Mutations in a minibinder against a Campylobacter jejuni SAM-dependent methyltransferase

Target, the methyltransferase or possibly one domain of it: MEQELIYGCGIEWSKTGLERFKARMKDENLSDKIKQIELGDYIDKLDSFKDDSFDAIIDVASLCCNDREKSKNIFTKAVRKLKKGGKFYSSALSKQVFGYEADKGDFFEPNHGIYIKMGSLRFDDEKSLKELYKELKCINFYTQTLKDKQSIKEEILIFEGEKSSIEAMGGGDYQKQGFRK

Starting binder, 64 residues: MRERVDLLALVEFGGKRFAIPISFVAKDEEEEEEQEERKERYALKVIRKLLGVDPRPVTFDRFS

Predicted complex (target, then binder):
């Protein structure tokens, strides 16, 4: 029996997770506002929407499940789908955590710490995450850190960005139009 | 090998439209459920803040 393949996991588990998400939205009076759930790679799914159509895109430690190149491609497309003045809210994983290994680059599956057996994950710092998201104006950046004795057990980087009311362009806003004459 | 799930959730509320990319990998069903719940709670907090329903700062529940 085939579900909409909403989660890509075993049918029971995926369906159960989706049903609980819908129920939680319903309990908070949001149930009639859930319009679509699209299973699969978001880079493809974002193509099906008009540019400038979302008021916000909310990434919950999910883009960091992709390497830097793929995350950049997803983000670039996401920016086109945001309305001018739209918000981008993203959480990501810090290089400061116990389990990060600098000699393995920024995208790997840790073999110690709290992120083991979760697949490959991308780790950032403030500089690398702001560079990744440079197309948007950074309106806030902060971290949430949990220490265990003398080690950082978990640290989440949070980026809050806003799409310029001036037309957004691929490659970021580091230079408007280039010239006037 | 654990299962990776990727999805895009689309929500309309209060005249606003939200897109929520969600990905996770879990080592077992218990952890998959736990991660899913955490991501859902975080997304709802952000939505409430953006709609002006809850002005409190958004904090991320711990990843694990």
């Amino acid at each position: 029996m085939e579900q909409e393949l909403i989660y890509g996991c075993g049918i029971e588990w995926s369906k159960t997770g989706l049903e609980r998400f819908k129920a939680r939205m319903k309990d908070e009076n949001l149930s009639d506002k859930i319009k679509q759930i699209e299973l699969g790679d978001y880079i493809d799914k974002l193509d099906s929407f008009k540019d400038d159509s979302f008021d916000a895109i909310i990434d919950v430690a999910s883009l960091c499940c992709n390497d830097r190149e793929k995350s950049k491609n997803i983000f670039t497309k996401a920016v086109r789908k945001l309305k001018k003045g739209g918000k981008f809210y993203s959480s990501a994983l810090s290089k400061q955590v116990f389990g990060y290994e600098a000699d393995k680059g920024d995208f790997f599956e840790p073999n110690h710490g709290i992120y083991i057996k979760m697949g490959s994950l991308r780790f950032d710092d403030e500089k690398s995450l702001k560079e990744l998201y440079k197309e948007l104006k950074c309106i806030n950046f902060y971290t949430q850190t949990l220490k265990d004795k003398q080690s950082i057990k978990e640290e989440i980087l949070i980026f809050e960005g806003e799409k310029s009311s001036i037309e957004a362009m691929g490659g970021g806003d580091y230079q408007k139009q280039g010239f006037r004459k | 090998m654990r299962e990776r799930v990727d999805l895009l959730a689309l929500v309309e509320f209060g005249g606003k439209r939200f897109a929520i990319p969600i990905s996770f990998v879990a080592k077992d069903e218990e952890e998959e459920e736990e991660q899913e719940e955490r991501k859902e709670r975080y997304a709802l907090k952000v939505i409430r803040k953006l709609l002006g329903v809850d002005p409190r700062p958004v904090t991320f529940d711990r990843f694990s």

The site centres on two target strands, K35 to L39 and A56 to V60. The binder's first strand pairs backbone to backbone along the former, and its second strand along the latter. The binder's helix runs past target F21, R24, I58 and Y89, and its C-terminal loop reaches target Y142, Q144 and E154.

All structures and binding outcomes here come from a prediction model, not from measurement. Each candidate is made from and compared with the running best, initially the starting binder. Mutations always refer to the binder.

1. Owing to F18Y, I20M and R62K together, the predicted complex weakens. In the second strand, Y18 keeps the phenylalanine's contact with target A56 and adds I58, while M20 rests against target I58 as the isoleucine does. In the C-terminal loop, the arginine lies against target L146 and E154, but K62 only grazes L146. The salt bridge from binder E33 to target R20 also disappears. A hydroxyl and a more flexible side chain may suit the nonpolar A56 and I58 surface less well, though the three effects cannot be separated. None is kept.

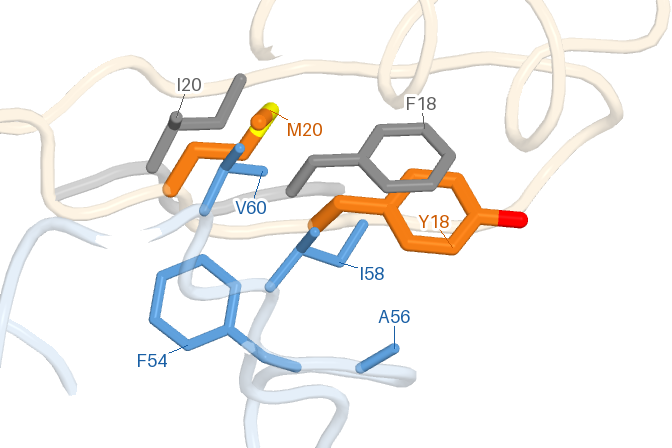
F18Y and I20M beside target F54, A56, I58 and V60, with old side chains in gray, new ones in orange and target residues in blue. Only one of the repeated predictions is pictured each time, with dashes for its possible hydrogen bonds; some don't hold up in repeat predictions, and the text doesn't count them.

2. By the model's reckoning, the A19F, P21K and K49W variant is a far weaker binder than the running best. The model cannot place it reliably, so no new contacts can be read. In the running best, A19 pairs with the backbone of target A56 and I58 and touches F54, while P21 sits against target Y42, I57 and D59. Helix residue K49 only skims target Y89 and E160. Larger side chains at 19 and 21 plausibly crowd the paired strands, but no single mutation can be blamed. All are dropped.

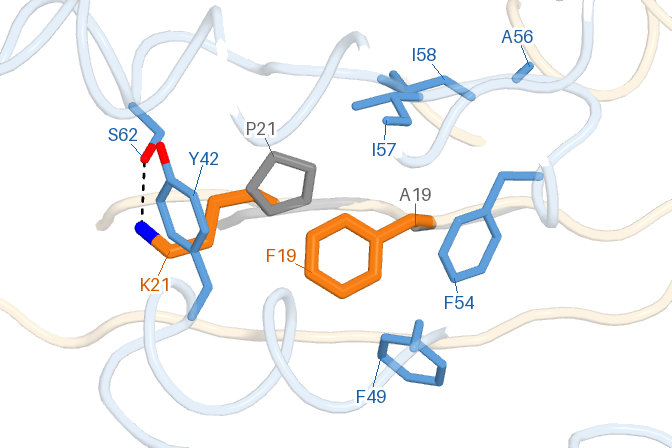
A19F and P21K with target Y42, F49, F54, A56, I57, I58 and S62.

3. Per the model, combining D6L, A9I and Y42Q probably lowers affinity for the target sharply. In the first strand, L6 preserves the backbone hydrogen bond to target G40 and the contact with target Y42, adding contact with G40 and D41. I9, like the alanine, makes only marginal contact. In the helix, Q42 still meets target V60 but no longer reaches Y89. The binder settles differently, and second-strand contacts with target S53 and D59 lapse. Losing an aromatic ring beside target Y89 is one possible cause among the three changes. The candidate is discarded.

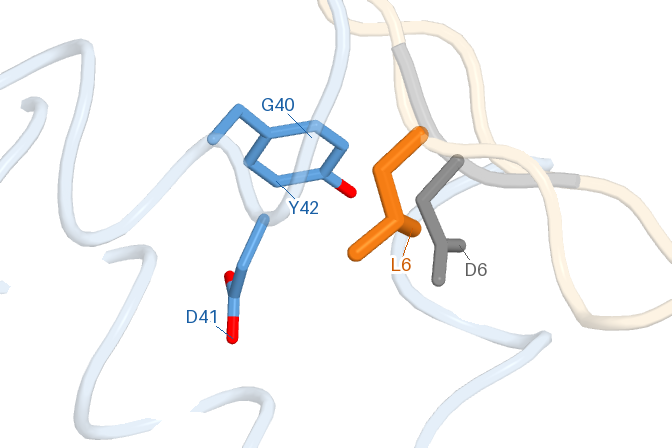
D6L beside target G40, D41 and Y42.

4. Owing to D28T, the modelled complex weakens. Residue 28 lies in the loop before the binder's helix and has no stable target contact in either form. Elsewhere, binder R38 gains a salt bridge to target E154, and binder E36 leaves target G17. These contacts do not explain the result. Aspartate often stabilizes the start of a helix, so an effect on the binder's own fold is conceivable. D28 is retained.

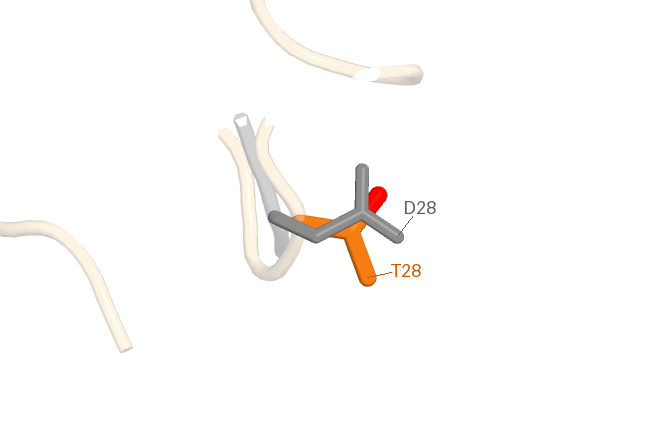
D28T, with no target residue near enough to be shown.

5. By the model's reckoning, the L7M, E12F and E36S variant binds more weakly than the running best. In the first strand, M7 adds target F21 to the leucine's contact with L39. F12 keeps the backbone bond to target K33 and the contact with K35, but removes a negative charge beside these lysines. In the helix, the short S36 loses touch with target G17. Binder R17 also gives up hydrogen bonds to the backbone of target S53 and A56. Looser strand pairing or poorer charge matching could outweigh the added contact. None of the three is adopted.

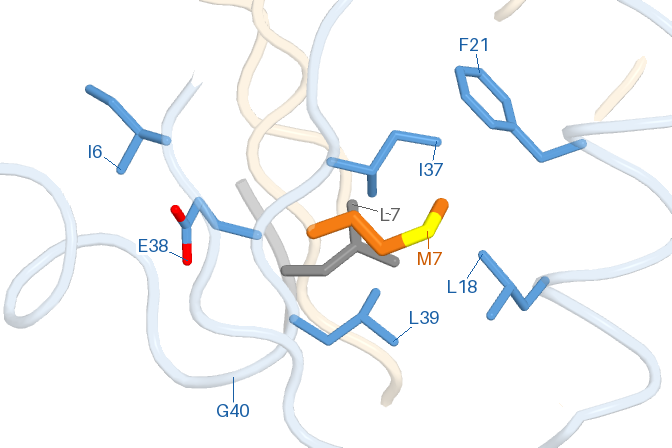
L7M among target I6, L18, F21, I37, E38, L39 and G40.

6. Per the model, P21A probably boosts affinity for the target. The proline, in the second strand, contacts target Y42, I57 and D59, and its backbone bonds to S62. Alanine keeps the Y42 contact and now forms backbone hydrogen bonds with target I58 and V60. Proline has no amide hydrogen to donate, so the likely explanation is that alanine extends the strand pairing while remaining small enough to fit. The gain comes despite binder S23 losing hydrogen bonds to target Y42 and S62. This candidate becomes the running best.

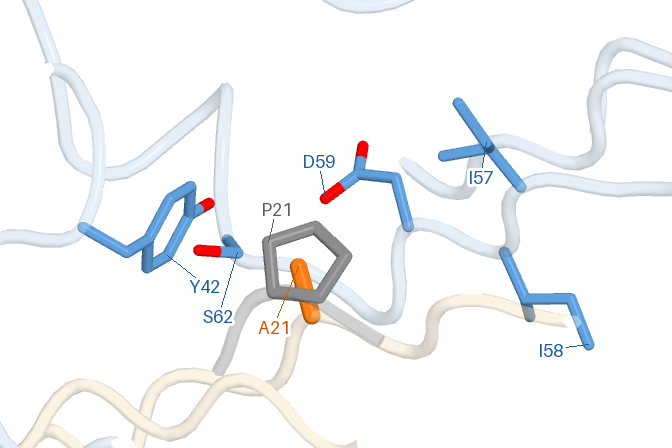
P21A with target Y42, I57, I58, D59 and S62.

7. Owing to E3V, the predicted complex weakens. At the start of the first strand, the glutamate only brushes target G10, and the valine only brushes W13. The binder shifts on the target, however. Binder R4 loses its hydrogen bond to target N66, and binder D6 its contact with target Y42. The cost appears to come from this rearrangement, which the faint contacts at position 3 do not explain. E3 stays.

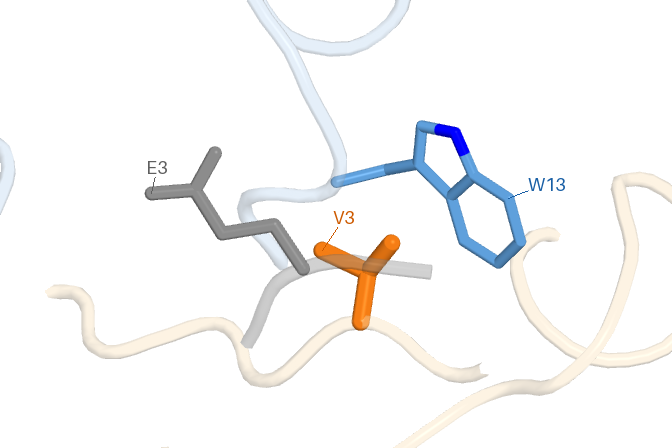
E3V near target W13, with the previous binder superimposed on the new pose.

8. By the model's reckoning, the V5I, E40M and K49Y variant is a stronger binder than the running best. In the first strand, I5 gives up the valine's contact with target W13 and only grazes L39. In the helix, E40 lies against target F21 and forms a salt bridge with R24, whereas M40 nestles against the nonpolar L30 and I34. Y49 replaces the lysine's salt bridge to target E160 with a hydrogen bond and lays its ring against target Y89. The binder repositions, its Y42 gaining a hydrogen bond to target Y89 and its I47 reaching target I58. Better nonpolar burial along the helix is a plausible reason, although no mutation is tested alone. All three join P21A in the running best.

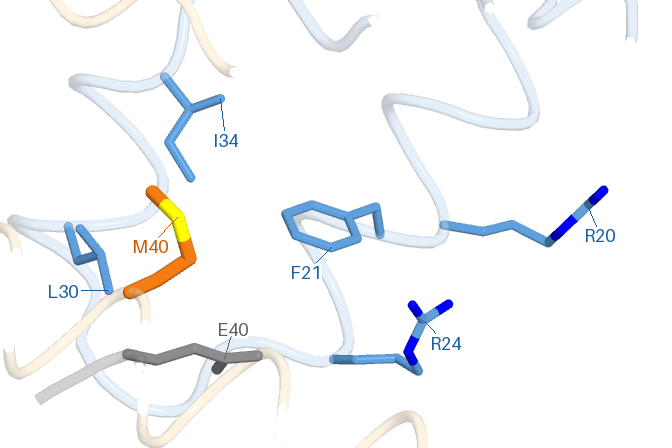
E40M with target R20, F21, R24, L30 and I34.

9. Per the model, L7R probably does not appreciably alter affinity for the target. The first-strand leucine contacts target F21 and I37, while the arginine lies against L39 instead. Its long aliphatic stem may replace enough nonpolar contact to compensate. Binder L8 also trades target F49 for K45. With no clear gain, L7 is kept.

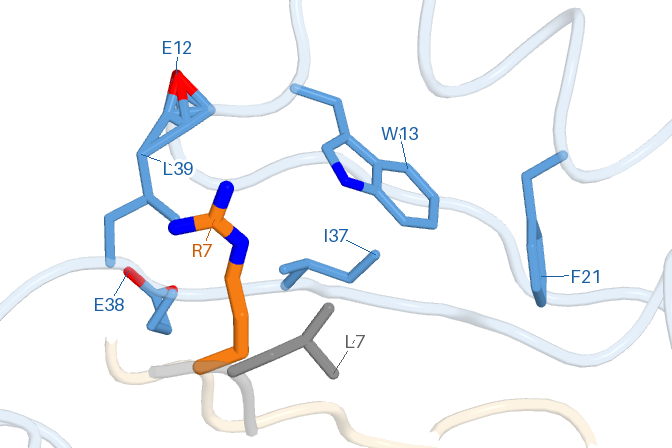
L7R with target E12, W13, F21, I37, E38 and L39.

10. With E3R, the modelled complex stays about as strong as before. The glutamate has no persistent target contact here, and the arginine merely skims target L5, I6 and G8. The hydrogen bonds from binder Y42 to target Y89 and from binder R56 to target Y142 vanish without evident penalty. Given candidate 7, position 3 may accept long polar side chains of either charge more readily than valine. The running best is unchanged.

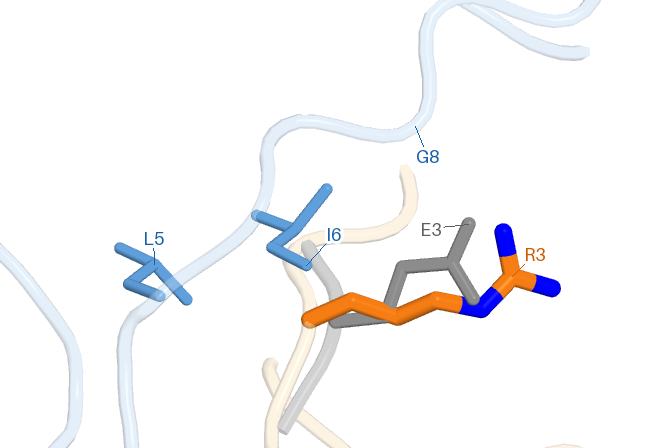
E3R near target L5, I6 and G8.

11. By the model's reckoning, the V46W variant is a far weaker binder than the running best. Both side chains project from the helix onto target I58 and Y89. Binder Y42 loses its hydrogen bond to Y89, and binder R2 leaves target K117. The Y89 bond also lapses harmlessly in candidate 10, so its loss is an unlikely explanation on its own. More probably, tryptophan is too bulky for a space that valine already fills. V46 is retained.

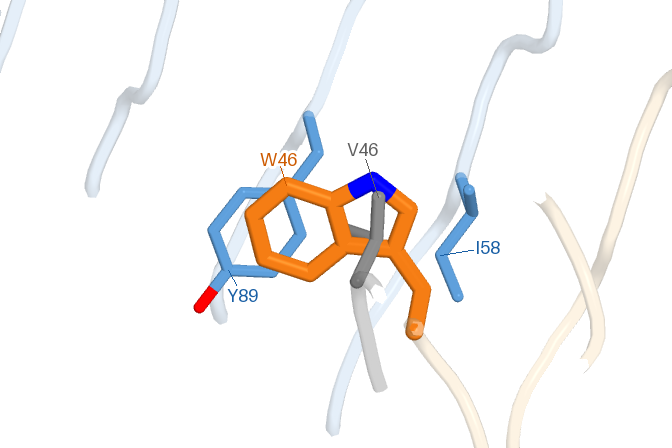
V46W against target I58 and Y89.

12. Per the model, R62A probably leaves affinity for the target about the same. In the running best, this loop arginine only grazes target E154, and the alanine is similarly marginal beside target V60. Removing most of the side chain at no clear cost suggests that it contributes little in this pose. The mutation is not carried forward.

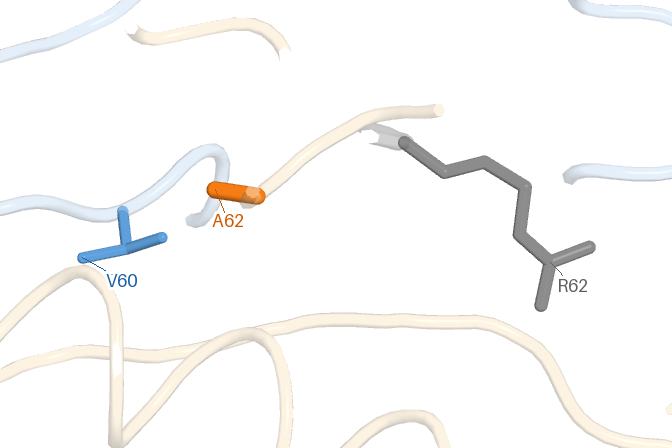
R62A near target V60, with the previous binder superimposed on the new pose.

13. With E3R, L7R and V25T, the predicted complex holds about as well as before. Position 3 remains without steady contact, and R7 again exchanges target F21 and I37 for L39. In the second strand, T25 meets target M118 just as the similarly shaped valine does. The binder moves, and its L8 loses the backbone bond to target E38. The result agrees with the tolerance seen for each arginine alone, and the running best stands.

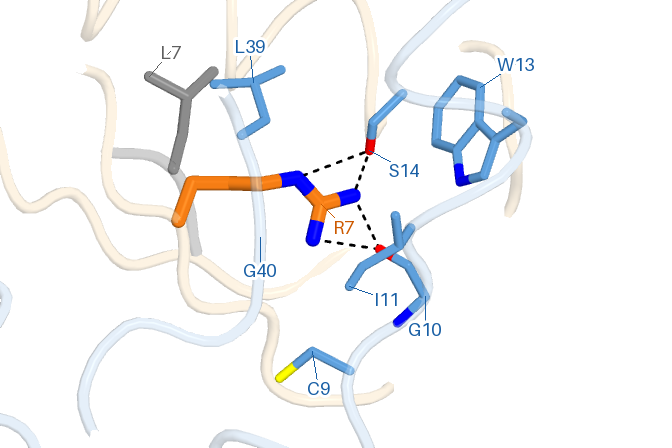
L7R with target C9, G10, I11, W13, S14, L39 and G40.

14. By the model's reckoning, the L7R, L10E and E29P variant is about as good a binder as the running best. R7 now makes only glancing contacts, including target I37 and L39. In the first strand, E10 keeps the backbone bond and contact with target K35, but loses the leucine's hold on Q36 and F54. Position 29, at the start of the helix, stays clear of the target in both forms. An acid beside target K35 may offset the lost nonpolar contact, though this is not tested separately. None is kept.

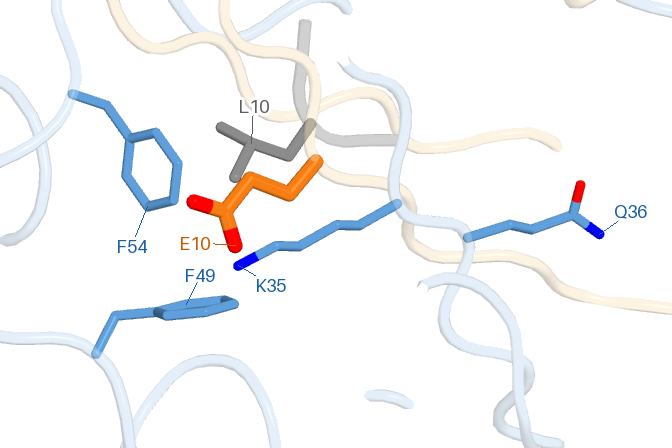
L10E with target K35, Q36, F49 and F54.

15. Per the model, D6G probably lowers affinity for the target. The first-strand aspartate bonds to the backbone of target G40 and rests against G40 and Y42. Glycine loses that bond and only brushes target C9, L39 and Y42, while binder R4 moves from target N66 toward M118, G119 and S120. Since leucine preserves the backbone bond in candidate 3, glycine's flexibility may be what frays this end of the strand. D6 stays.

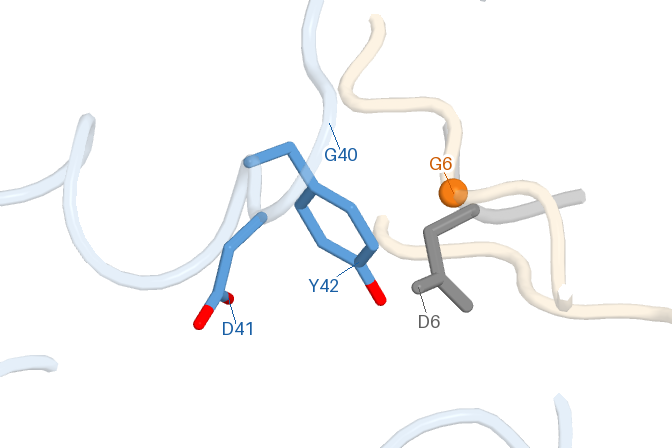
D6G beside target G40, D41 and Y42.

16. Owing to F18Y, I20M and S64K together, the modelled complex weakens greatly. Y18 and M20 keep the second strand's contacts with target A56 and I58, and the C-terminal K64 touches target M118 as the serine does. Binder Y42 and R56 lose their bonds to target Y89 and Y142, but they also do so in candidate 14, so the contacts leave this large drop unexplained. F18Y and I20M recur from candidate 1, which casts suspicion on the pair without isolating either. The candidate is discarded.

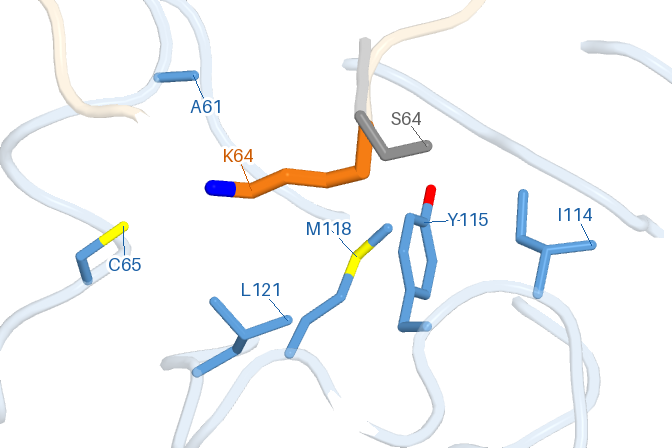
S64K with target A61, C65, I114, Y115, M118 and L121.

The overall best is candidate 8, which carries V5I, P21A, E40M and K49Y. It is predicted to bind far better than the starting design, and its interface is modelled with confidence.

Final binder: MRERIDLLALVEFGGKRFAIAISFVAKDEEEEEEQEERKMRYALKVIRYLLGVDPRPVTFDRFS

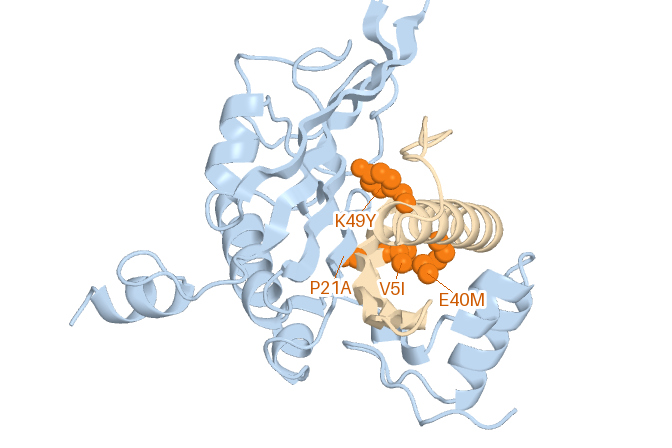
The whole final complex, with the target in pale blue, the binder in pale orange and side chains that differ from the start as orange spheres.

For this target, the predictions favor backbone pairing along both strands. Binder positions 6, 8, 10 and 12 pair with the target from G40 back to K33, and positions 17, 19 and 21 pair with target D55 to V60. Position 21 does best with a small residue that can donate a backbone hydrogen bond, as alanine does. The predictions also favor keeping A19 small, retaining F18 and I20 over target A56 and I58, and retaining aspartate at 6, although the evidence for 18 to 20 comes only from combined mutations.

Along the helix, the favored design has a compact nonpolar residue at 46 against target I58 and Y89, methionine at 40 against target L30 and I34, and tyrosines at 42 and 49 beside target Y89. Support for M40 and Y49 is shared with I5. In the C-terminal loop, binder F60 and F63 cover nonpolar surface around target V60, L93 and I156, but neither is varied. Arginine at 3 or 7 and alanine at 62 are tolerated without predicted benefit. The predictions argue against proline at 21, glycine at 6 and tryptophan at 46, and the costs of E3V and D28T suggest that residues with little or no target contact cannot be assumed free to change.